# Reshaping a nanobody against CCR4-NOT subunit 9

Our target is CCR4-NOT transcription complex subunit 9, represented by this sequence: VATFILQKILLDDTGLAYICQTYERFSHVAMILGKMVLALSKDPSARLLKHVVRCYLRLSDNPRAKEALRQCLPDQLKDSTFLPVLKDDNTTKRWLSQLIKNLQEPGLADPRTIAMPQ

Our binder, a nanobody of 125 residues, starts as: EVQLVESGGGLVQPGGSLRLSCAASGVTFSAYIMGWFRQAPGKGREFVATHSNIAGIERTNYADSVKGRFTISRDNAGNSVYLQMNSLRAEDTAVYYCLFLRISDDWFSDDNRYWGQGTQVTVSS

Structure prediction before any mutation:
């Protein structure tokens, strides 16, 4: 229930802008989602995972949040942890693939470029 | 006022090891990217390794040229970062600079980027 409400807020342009206005708001949401991924790795639920993936994908539409997600997206979403859970869920597989692609694109805050002197 | 002090550089033979330290003062660590860059004579400053803590997730990144040989770490208090350099090669010769980038409510701002003065590493037989 709480995850569904969070997804609804993030899908709204004003909601996304509000959450991403400061690092503090973003980090609270990202920490909640990260804890859910950890819990899902232990007790899988395809329905809940779908909502979590959609939330991450939506966050990646914001340039600042996208850059932070390059550093904080849980490894379980990038490895094979959830492949069995997603075997029959092509929609979530597509969302996850798009999320990973979005985070590989060059960004304003790439650690290699943002850290360079200038 | 943030200050970064590097140490641990020196002269070492190929195949040897060194451990660089970067002591940070004047910082309160909540979200950050911290790490090491190096600059060889006549070349630009290049990425070596970073350690980050963003949204409660700690992550390390390494340049391909140092993977498997260098290890970045942070002490328990979080005020120092270390670079363990093993299997050193002549091409690792450079001045090594510590970086600290604090993440604030303005996210990734230049006002939150700090560099140390550098420590020389020389790998020579």
């Amino acid at each position: 229930v709480a995850t569904f409400i969070l997804q609804k807020i993030l899908l709204d342009d004003t909601g996304l802008a509000y959450i991403c206005q400061t690092y503090e708001r973003f980090s609270h949401v990202a920490m909640i989602l990260g804890k859910m991924v950890l819990a899902l790795s232990k007790d899988p639920s395809a329905r809940l995972l779908k909502h979590v993936v959609r939330c991450y994908l939506r966050l990646s539409d914001n340039p600042r949040a996208k850059e932070a997600l390059r550093q904080c997206l849980p490894d379980q979403l990038k490895d094979s942890t959830f492949l069995p859970v997603l075997k029959d869920d092509n929609t979530t597989k597509r969302w996850l693939s798009q999320l990973i692609k979005n985070l590989q694109e060059p960004g304003l805050a790439d650690p290699r470029t943002i850290a360079m002197p200038q | 006022e943030v200050q970064l002090v590097e140490s641990g550089g020196g002269l070492v033979q190929p195949g040897g090891s060194l451990r660089l330290s970067c002591a940070a003062s004047g910082v309160t660590f909540s979200a950050y990217i911290m790490g090491w860059f190096r600059q060889a004579p006549g070349k630009g400053r290049e990425f070596v390794a970073t350690h980050s803590n963003i949204a409660g997730i700690e992550r390390t990144n390494y340049a391909d040229s140092v993977k498997g040989r260098f290890t970045i770490s942070r002490d328990n208090a979080g005020n120092s970062v270390y670079l363990q350099m093993n299997s050193l090669r002549a091409e690792d010769t450079a001045v090594y600079y510590c970086l600290f980038l604090r993440i604030s409510d303005d996210w990734f701002s230049d006002d939150n980027r700090y560099w140390g003065q550098g420590t020389q590493v020389t790998v020579s037989s």

Numbering runs sequentially along each chain, without an antibody scheme. The site combines target helices, bearing Tyr23, Glu67, Gln71, Cys72 and Asp75, with a loop around Ile114. Every structure and every change in binding here is computed, and none is measured at the bench.

## Isoleucine 54 to tyrosine, glycine 56 to valine

Let's begin in CDR2, with the starting design as the running best. Binder Ile54 nestles against target Tyr23, Ala68, Gln71 and Cys72, while binder Gly56 grazes target Met31.

Upon these substitutions, the complex is predicted to form far less readily, so we keep the starting design. The variant has no reliable placement on the target. Both side chains grow, so crowding is plausible, although losing glycine's flexibility could also matter.

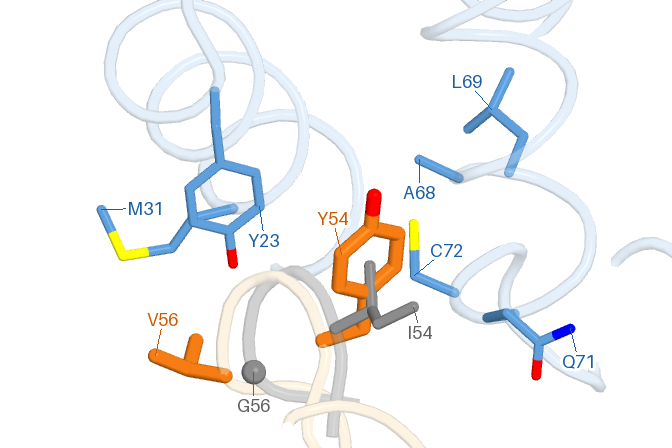
Isoleucine 54 to tyrosine and glycine 56 to valine near target Tyr23, Met31, Gln71 and Cys72, with old side chains gray, new ones orange and target residues blue. The close-ups each come from a single predicted structure, whose polar contacts are dashed; the description keeps to bonds found in a majority of the models.

## Arginine 59 to leucine, tryptophan 107 to aspartate

Binder Arg59, in CDR2, forms a salt bridge with target Asp75 and hydrogen bonds to the target backbone at Gln71 and Leu73. Binder Trp107, in CDR3, lies among target Cys20, Thr22, Tyr23, Phe26, Arg64 and Ala65.

This variant is predicted to be a far worse binder than the running best, and we discard it. Its position is uncertain, but chemistry suggests two reasons: leucine cannot make arginine's polar bonds, and aspartate puts a small charged group where a broad ring sat.

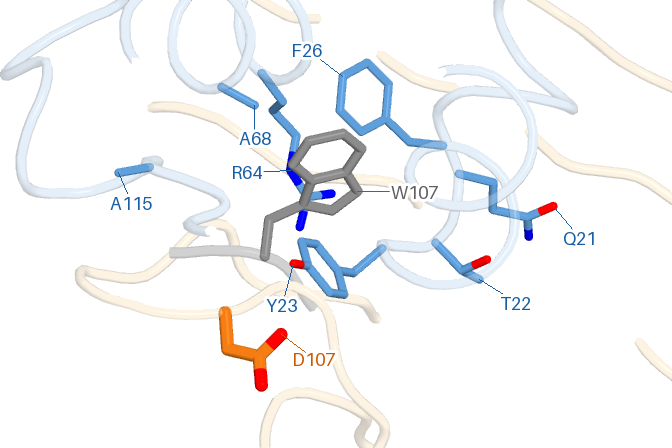
Tryptophan 107 to aspartate, with target Thr22, Tyr23, Phe26 and Arg64.

## Phenylalanine 29 to serine, isoleucine 33 to tyrosine

Now to CDR1, where neither Phe29 nor Ile33 of the binder keeps any consistent contact with the target.

With these substitutions, the modelled association seems to improve, and this becomes the running best. Binder Tyr33 reaches target Gln71 and Ile114, while Ser29 stays off the interface. Elsewhere, binder Phe108 lets go of target Glu67 and Ala109. The longer aromatic side chain probably bridges a gap, though serine may contribute indirectly.

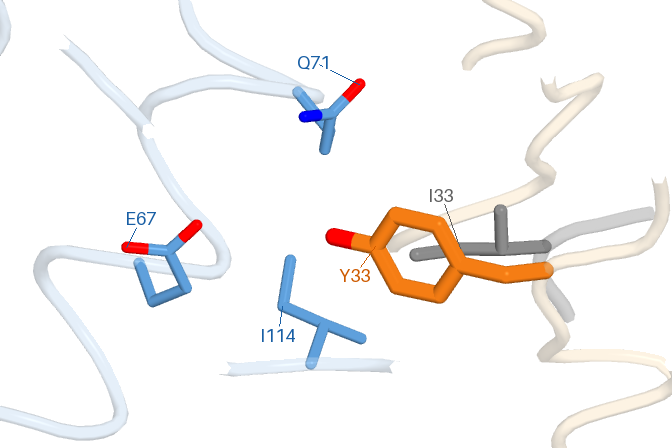
Isoleucine 33 to tyrosine, with target Glu67, Gln71 and Ile114.

## Serine 52 to glutamine, leucine 101 to isoleucine

Binder Ser52, in CDR2, hydrogen bonds to target Gln71, and binder Leu101, in CDR3, leans on target Ile114.

This variant is expected to leave the binder less able to bind, so we set it aside. Gln52 keeps the hydrogen bond, but Ile101 loses its contact. Binder Tyr33 and Arg59 also stop resting against target Gln71, and binder Ile54 leaves target Ala68. Perhaps the longer glutamine pushes its neighbours away.

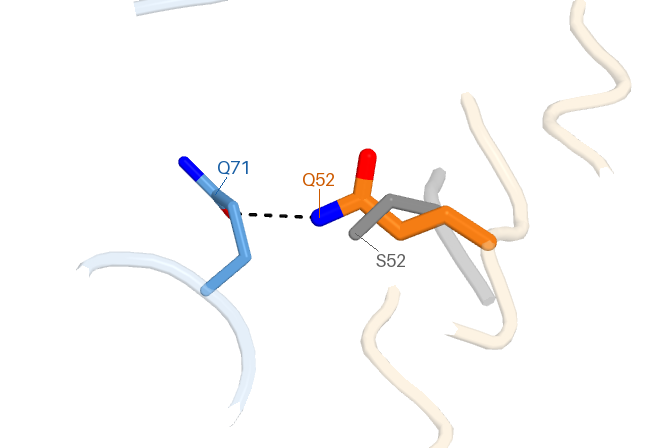
Serine 52 to glutamine, with target Gln71.

## Tyrosine 33 to histidine, arginine 59 to threonine

Both binder residues touch target Gln71. Tyr33 also meets target Ile114, while Arg59 bonds to the target's Asp75 and Leu73 backbone.

For predicted binding, this pair is strongly detrimental, and the running best stands. No dependable arrangement emerges. Threonine is presumably too short to replace arginine's bonds, and histidine offers less surface than tyrosine.

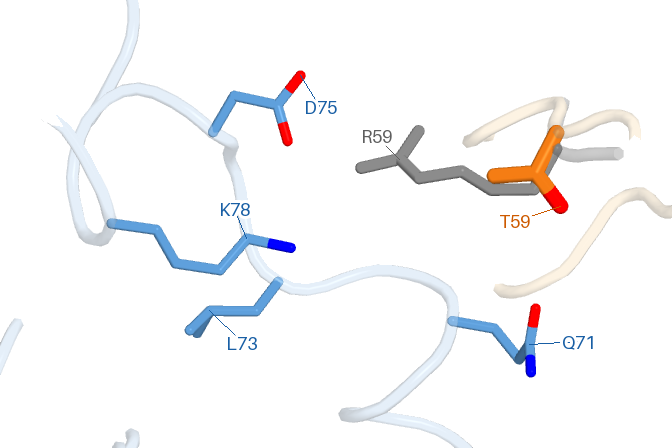
Arginine 59 to threonine, with target Gln71, Leu73, Asp75 and Lys78.

## Isoleucine 103 to leucine, tryptophan 107 to aspartate

In CDR3, binder Ile103 rests against target Tyr23. Binder Trp107 occupies its patch around target Tyr23, Phe26 and Arg64, and hydrogen bonds to the backbone of target Cys20.

Applied to the running best, these substitutions strongly disfavor computed binding, and we drop them. The binder cannot be placed with confidence. Aspartate 107 recurs with a different, conservative partner, which makes it the likelier cause.

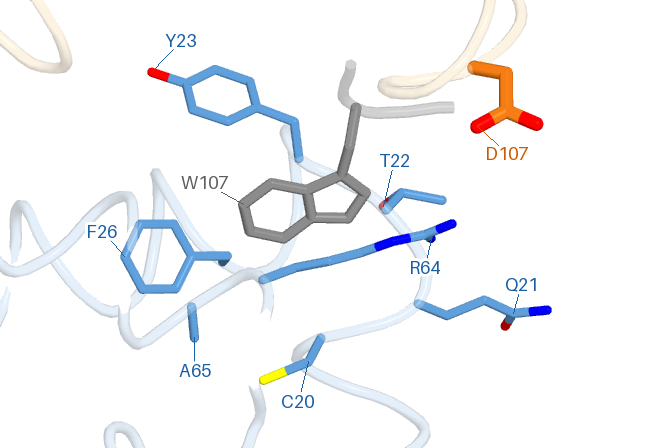
Tryptophan 107 to aspartate, laid onto the earlier pose, with target Cys20, Tyr23, Phe26 and Arg64.

## Leucine 99 to isoleucine, arginine 113 to tyrosine

These CDR3 residues both touch target Ala115. Binder Arg113 also contacts target Met116 and hydrogen bonds to its backbone.

Upon these substitutions, the complex is predicted to form less readily, so neither is kept. Yet Ile99 still touches target Ala115, and the new Tyr113 lies along target Ala115, Met116 and Pro117, bonding to the Ile114 backbone. The contacts don't explain this decline.

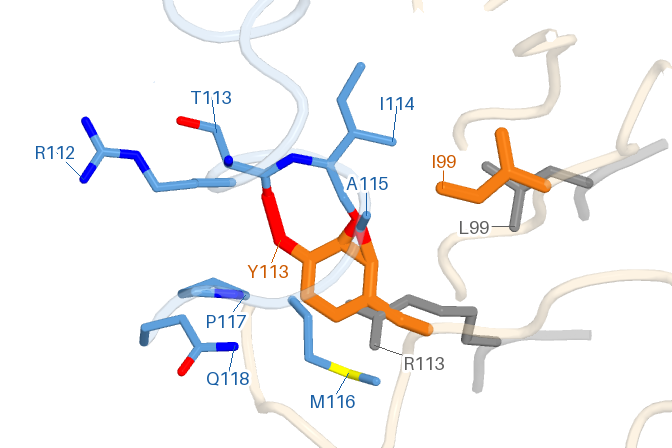
Arginine 113 to tyrosine and leucine 99 to isoleucine, with target Arg112 through Gln118.

## Isoleucine 57 to tyrosine, serine 104 to threonine, aspartate 105 to serine

Binder Ile57, in CDR2, touches target Cys72. In CDR3, Ser104 brushes target Tyr23, and Asp105 meets target Thr22 while sitting near the likewise negative Glu24.

This variant is predicted to be a better binder than the running best, and replaces it. Tyr57 covers target Cys72 and Pro74, and Thr104 remains marginal. Ser105 hydrogen bonds to target Glu24 and, backbone to backbone, to target Tyr23. Target Glu67 also gains a hydrogen bond from binder Tyr33 and regains contact with binder Phe108. Trading charge repulsion for hydrogen bonding is an attractive explanation, but we cannot separate the three substitutions.

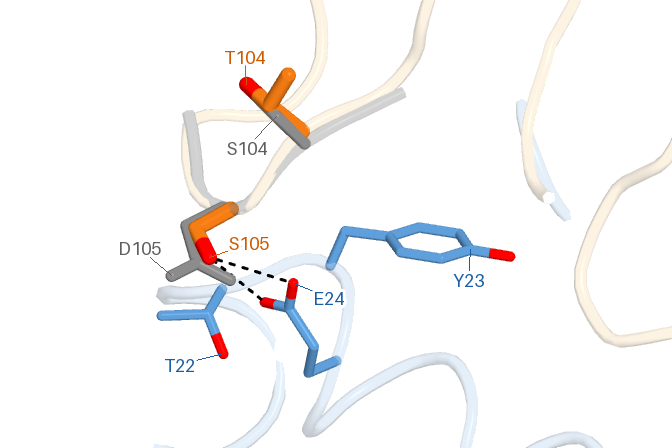
Aspartate 105 to serine and serine 104 to threonine, with target Thr22, Tyr23 and Glu24.

## Tryptophan 107 to glutamate, phenylalanine 108 to tyrosine, arginine 113 to histidine

Binder Trp107 still spans the patch between target Cys20 and Arg64. Its neighbour Phe108 contacts target Glu67 and Ile114, while binder Arg113 now only skims target Ile114 and Ala115.

With these substitutions, the modelled association seems to deteriorate sharply, and we keep none. There is no trustworthy geometry to inspect. Glutamate, like aspartate, probably suits the tryptophan's largely nonpolar contacts poorly, though the other substitutions may add to the loss.

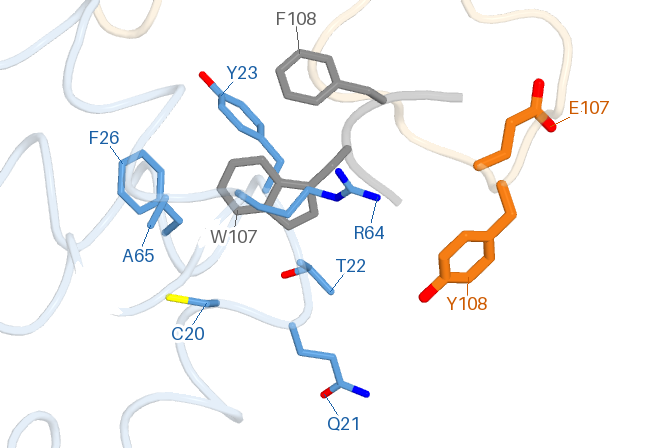
Tryptophan 107 to glutamate and phenylalanine 108 to tyrosine, laid onto the earlier pose, with target Cys20, Tyr23, Phe26 and Arg64.

## Tyrosine 57 to lysine, tryptophan 107 to phenylalanine, arginine 113 to tyrosine

Binder Tyr57 lies on target Cys72 and Pro74. Binder Trp107 fills its patch and bonds to target Cys20, and binder Arg113 brushes the target loop.

This variant is expected to leave the binder far less able to bind, so the running best stays. Its placement is unresolved. Phenylalanine is smaller than tryptophan and lacks the ring NH, so aromaticity alone may not suffice. But we also lose the ring at 57, and tyrosine 113 has already accompanied a decline.

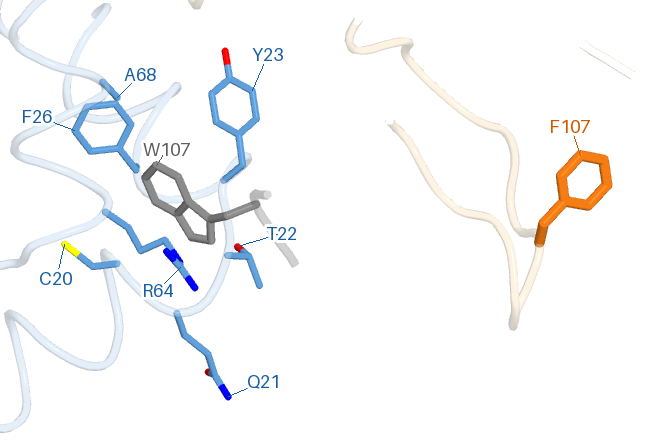
Tryptophan 107 to phenylalanine, laid onto the earlier pose, with target Cys20, Tyr23, Phe26 and Arg64.

## Tyrosine 33 to phenylalanine, alanine 55 to asparagine, arginine 59 to glutamate

Binder Tyr33 hydrogen bonds to target Glu67. Binder Ala55, in CDR2, sits against target Ser27 and Cys72, its backbone bonding to target Tyr23. Binder Arg59 pairs with target Asp75, close to the target's positive Lys78.

For predicted binding, this combination is strongly detrimental, and we leave it behind. No convincing docking remains. Glutamate might complement target Lys78, but probably repels Asp75. Asparagine may also crowd its site, and phenylalanine lacks tyrosine's hydroxyl.

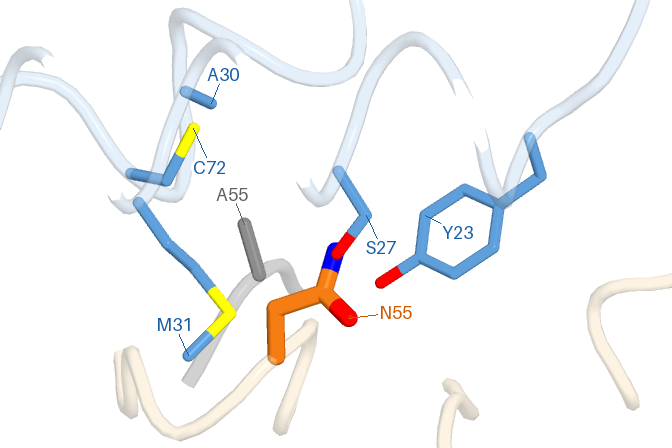
Alanine 55 to asparagine, laid onto the earlier pose, with target Tyr23, Ser27, Met31 and Cys72.

## Alanine 31 to serine, tryptophan 107 to serine

Binder Ala31, in CDR1, touches target Tyr23, which also belongs to the patch under binder Trp107.

Applied to the running best, this pair strongly disfavors computed binding and is not carried forward. Again the binder's position is uncertain. Serine is uncharged, suggesting that the trouble at 107 involves losing tryptophan itself, although position 31 may contribute.

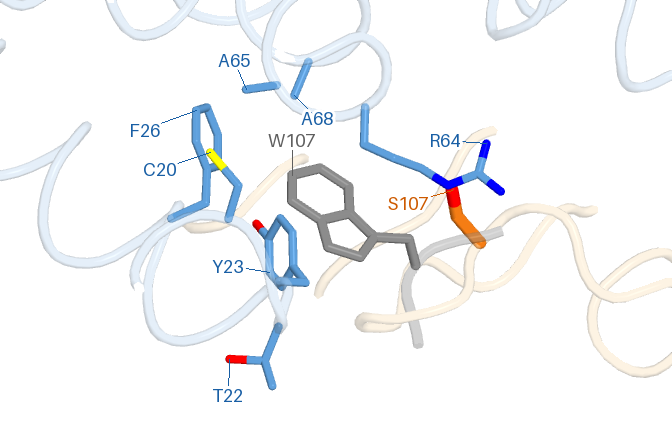
Tryptophan 107 to serine, laid onto the earlier pose, with target Cys20, Tyr23, Phe26 and Arg64.

## Glutamate 58 to glycine, isoleucine 103 to valine

Binder Glu58, in CDR2, has no lasting contact with the target, and binder Ile103 rests on target Tyr23.

Upon these substitutions, the complex is predicted to form more readily, giving us a new running best. Val103 still touches target Tyr23, and Gly58 gains no partner, so the contacts offer no explanation.

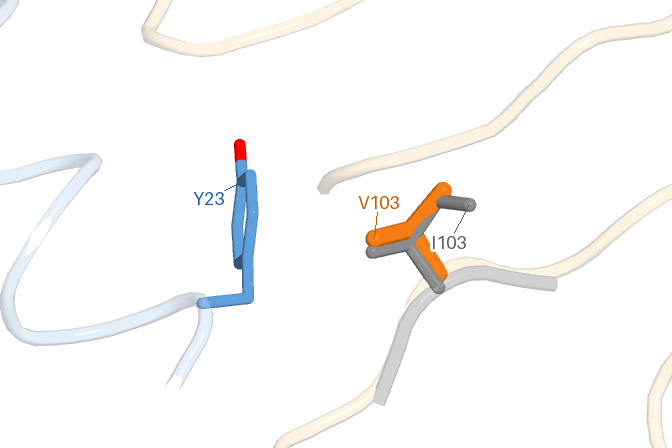
Isoleucine 103 to valine, with target Tyr23.

## Tyrosine 33 to leucine, serine 105 to glycine

Binder Tyr33 bonds to target Glu67 and lies against Gln71 and Pro111. Binder Ser105 bonds to target Tyr23 and Glu24.

This variant is predicted to be a worse binder than the running best, which we retain. Leu33 only grazes target Gln71 and Ile114, and Gly105 merely skims target Gln21 through Glu24. Binder Phe108 picks up target Ala68, but that apparently cannot offset the lost hydrogen bonds and packing.

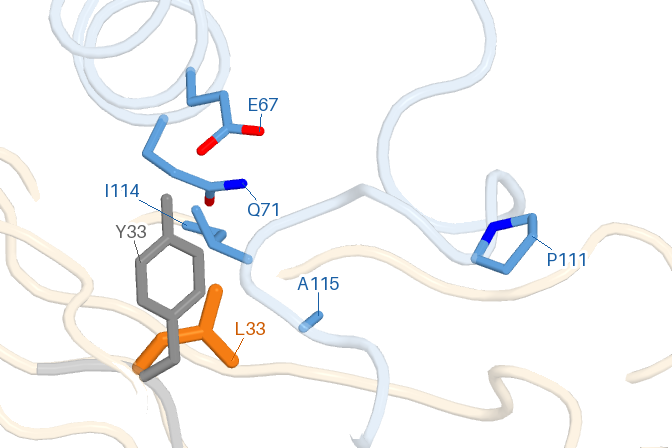
Tyrosine 33 to leucine, with target Glu67, Gln71, Pro111 and Ile114.

## Leucine 99 to methionine, aspartate 106 to glutamate

In CDR3, binder Leu99 contacts target Ala115, and binder Asp106 lightly brushes target Arg64.

With these substitutions, the modelled association seems to improve, and we keep both. Neither Met99 nor Glu106 holds a consistent target contact, so the reason remains unclear.

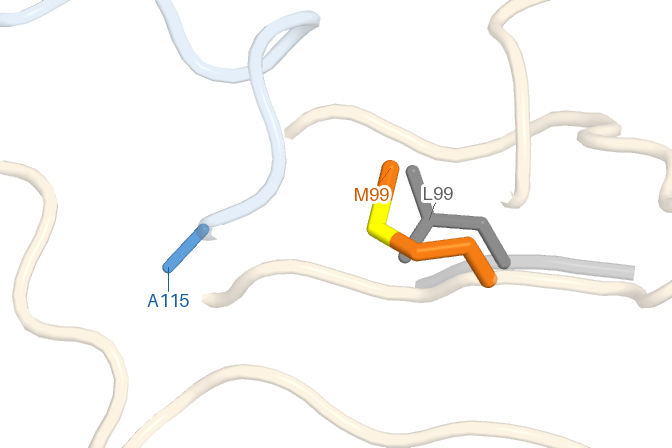
Leucine 99 to methionine, with target Ala115.

## The substitutions together

That variant is our overall best, predicted to bind far better than the start, with a confidently modelled interface. Its new residues are Ser29, Tyr33, Tyr57, Gly58, Met99, Val103, Thr104, Ser105 and Glu106.

Here is its sequence: EVQLVESGGGLVQPGGSLRLSCAASGVTSSAYYMGWFRQAPGKGREFVATHSNIAGYGRTNYADSVKGRFTISRDNAGNSVYLQMNSLRAEDTAVYYCMFLRVTSEWFSDDNRYWGQGTQVTVSS

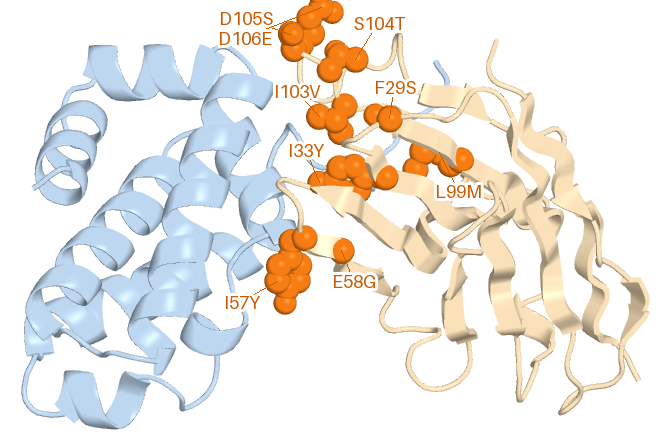
The whole final complex, with the target pale blue, the binder pale orange and side chains that differ from the start as orange spheres.

So what does this target want? Substitutions always come in groups here, so each preference is an inference.

In the binder's CDR3, the predictions favor tryptophan at 107, whose broad ring spans target Tyr23, Phe26 and Arg64 and bonds to the Cys20 backbone. They favor a small, neutral hydrogen bonder at 105, facing target Glu24, and a compact hydrophobe at 103, against target Tyr23.

In CDR1 and CDR2, they favor tyrosine at 33, reaching target Glu67 and Gln71, tyrosine at 57, over target Cys72 and Pro74, and arginine at 59, paired with target Asp75. Nearby, they favor keeping binder Ser52, Ile54, Ala55 and Gly56.

The predictions argue against enlarging those four CDR2 residues, against giving up the hydrogen bonds at binder positions 33 and 105, and most consistently against replacing the binder's Trp107 or Arg59.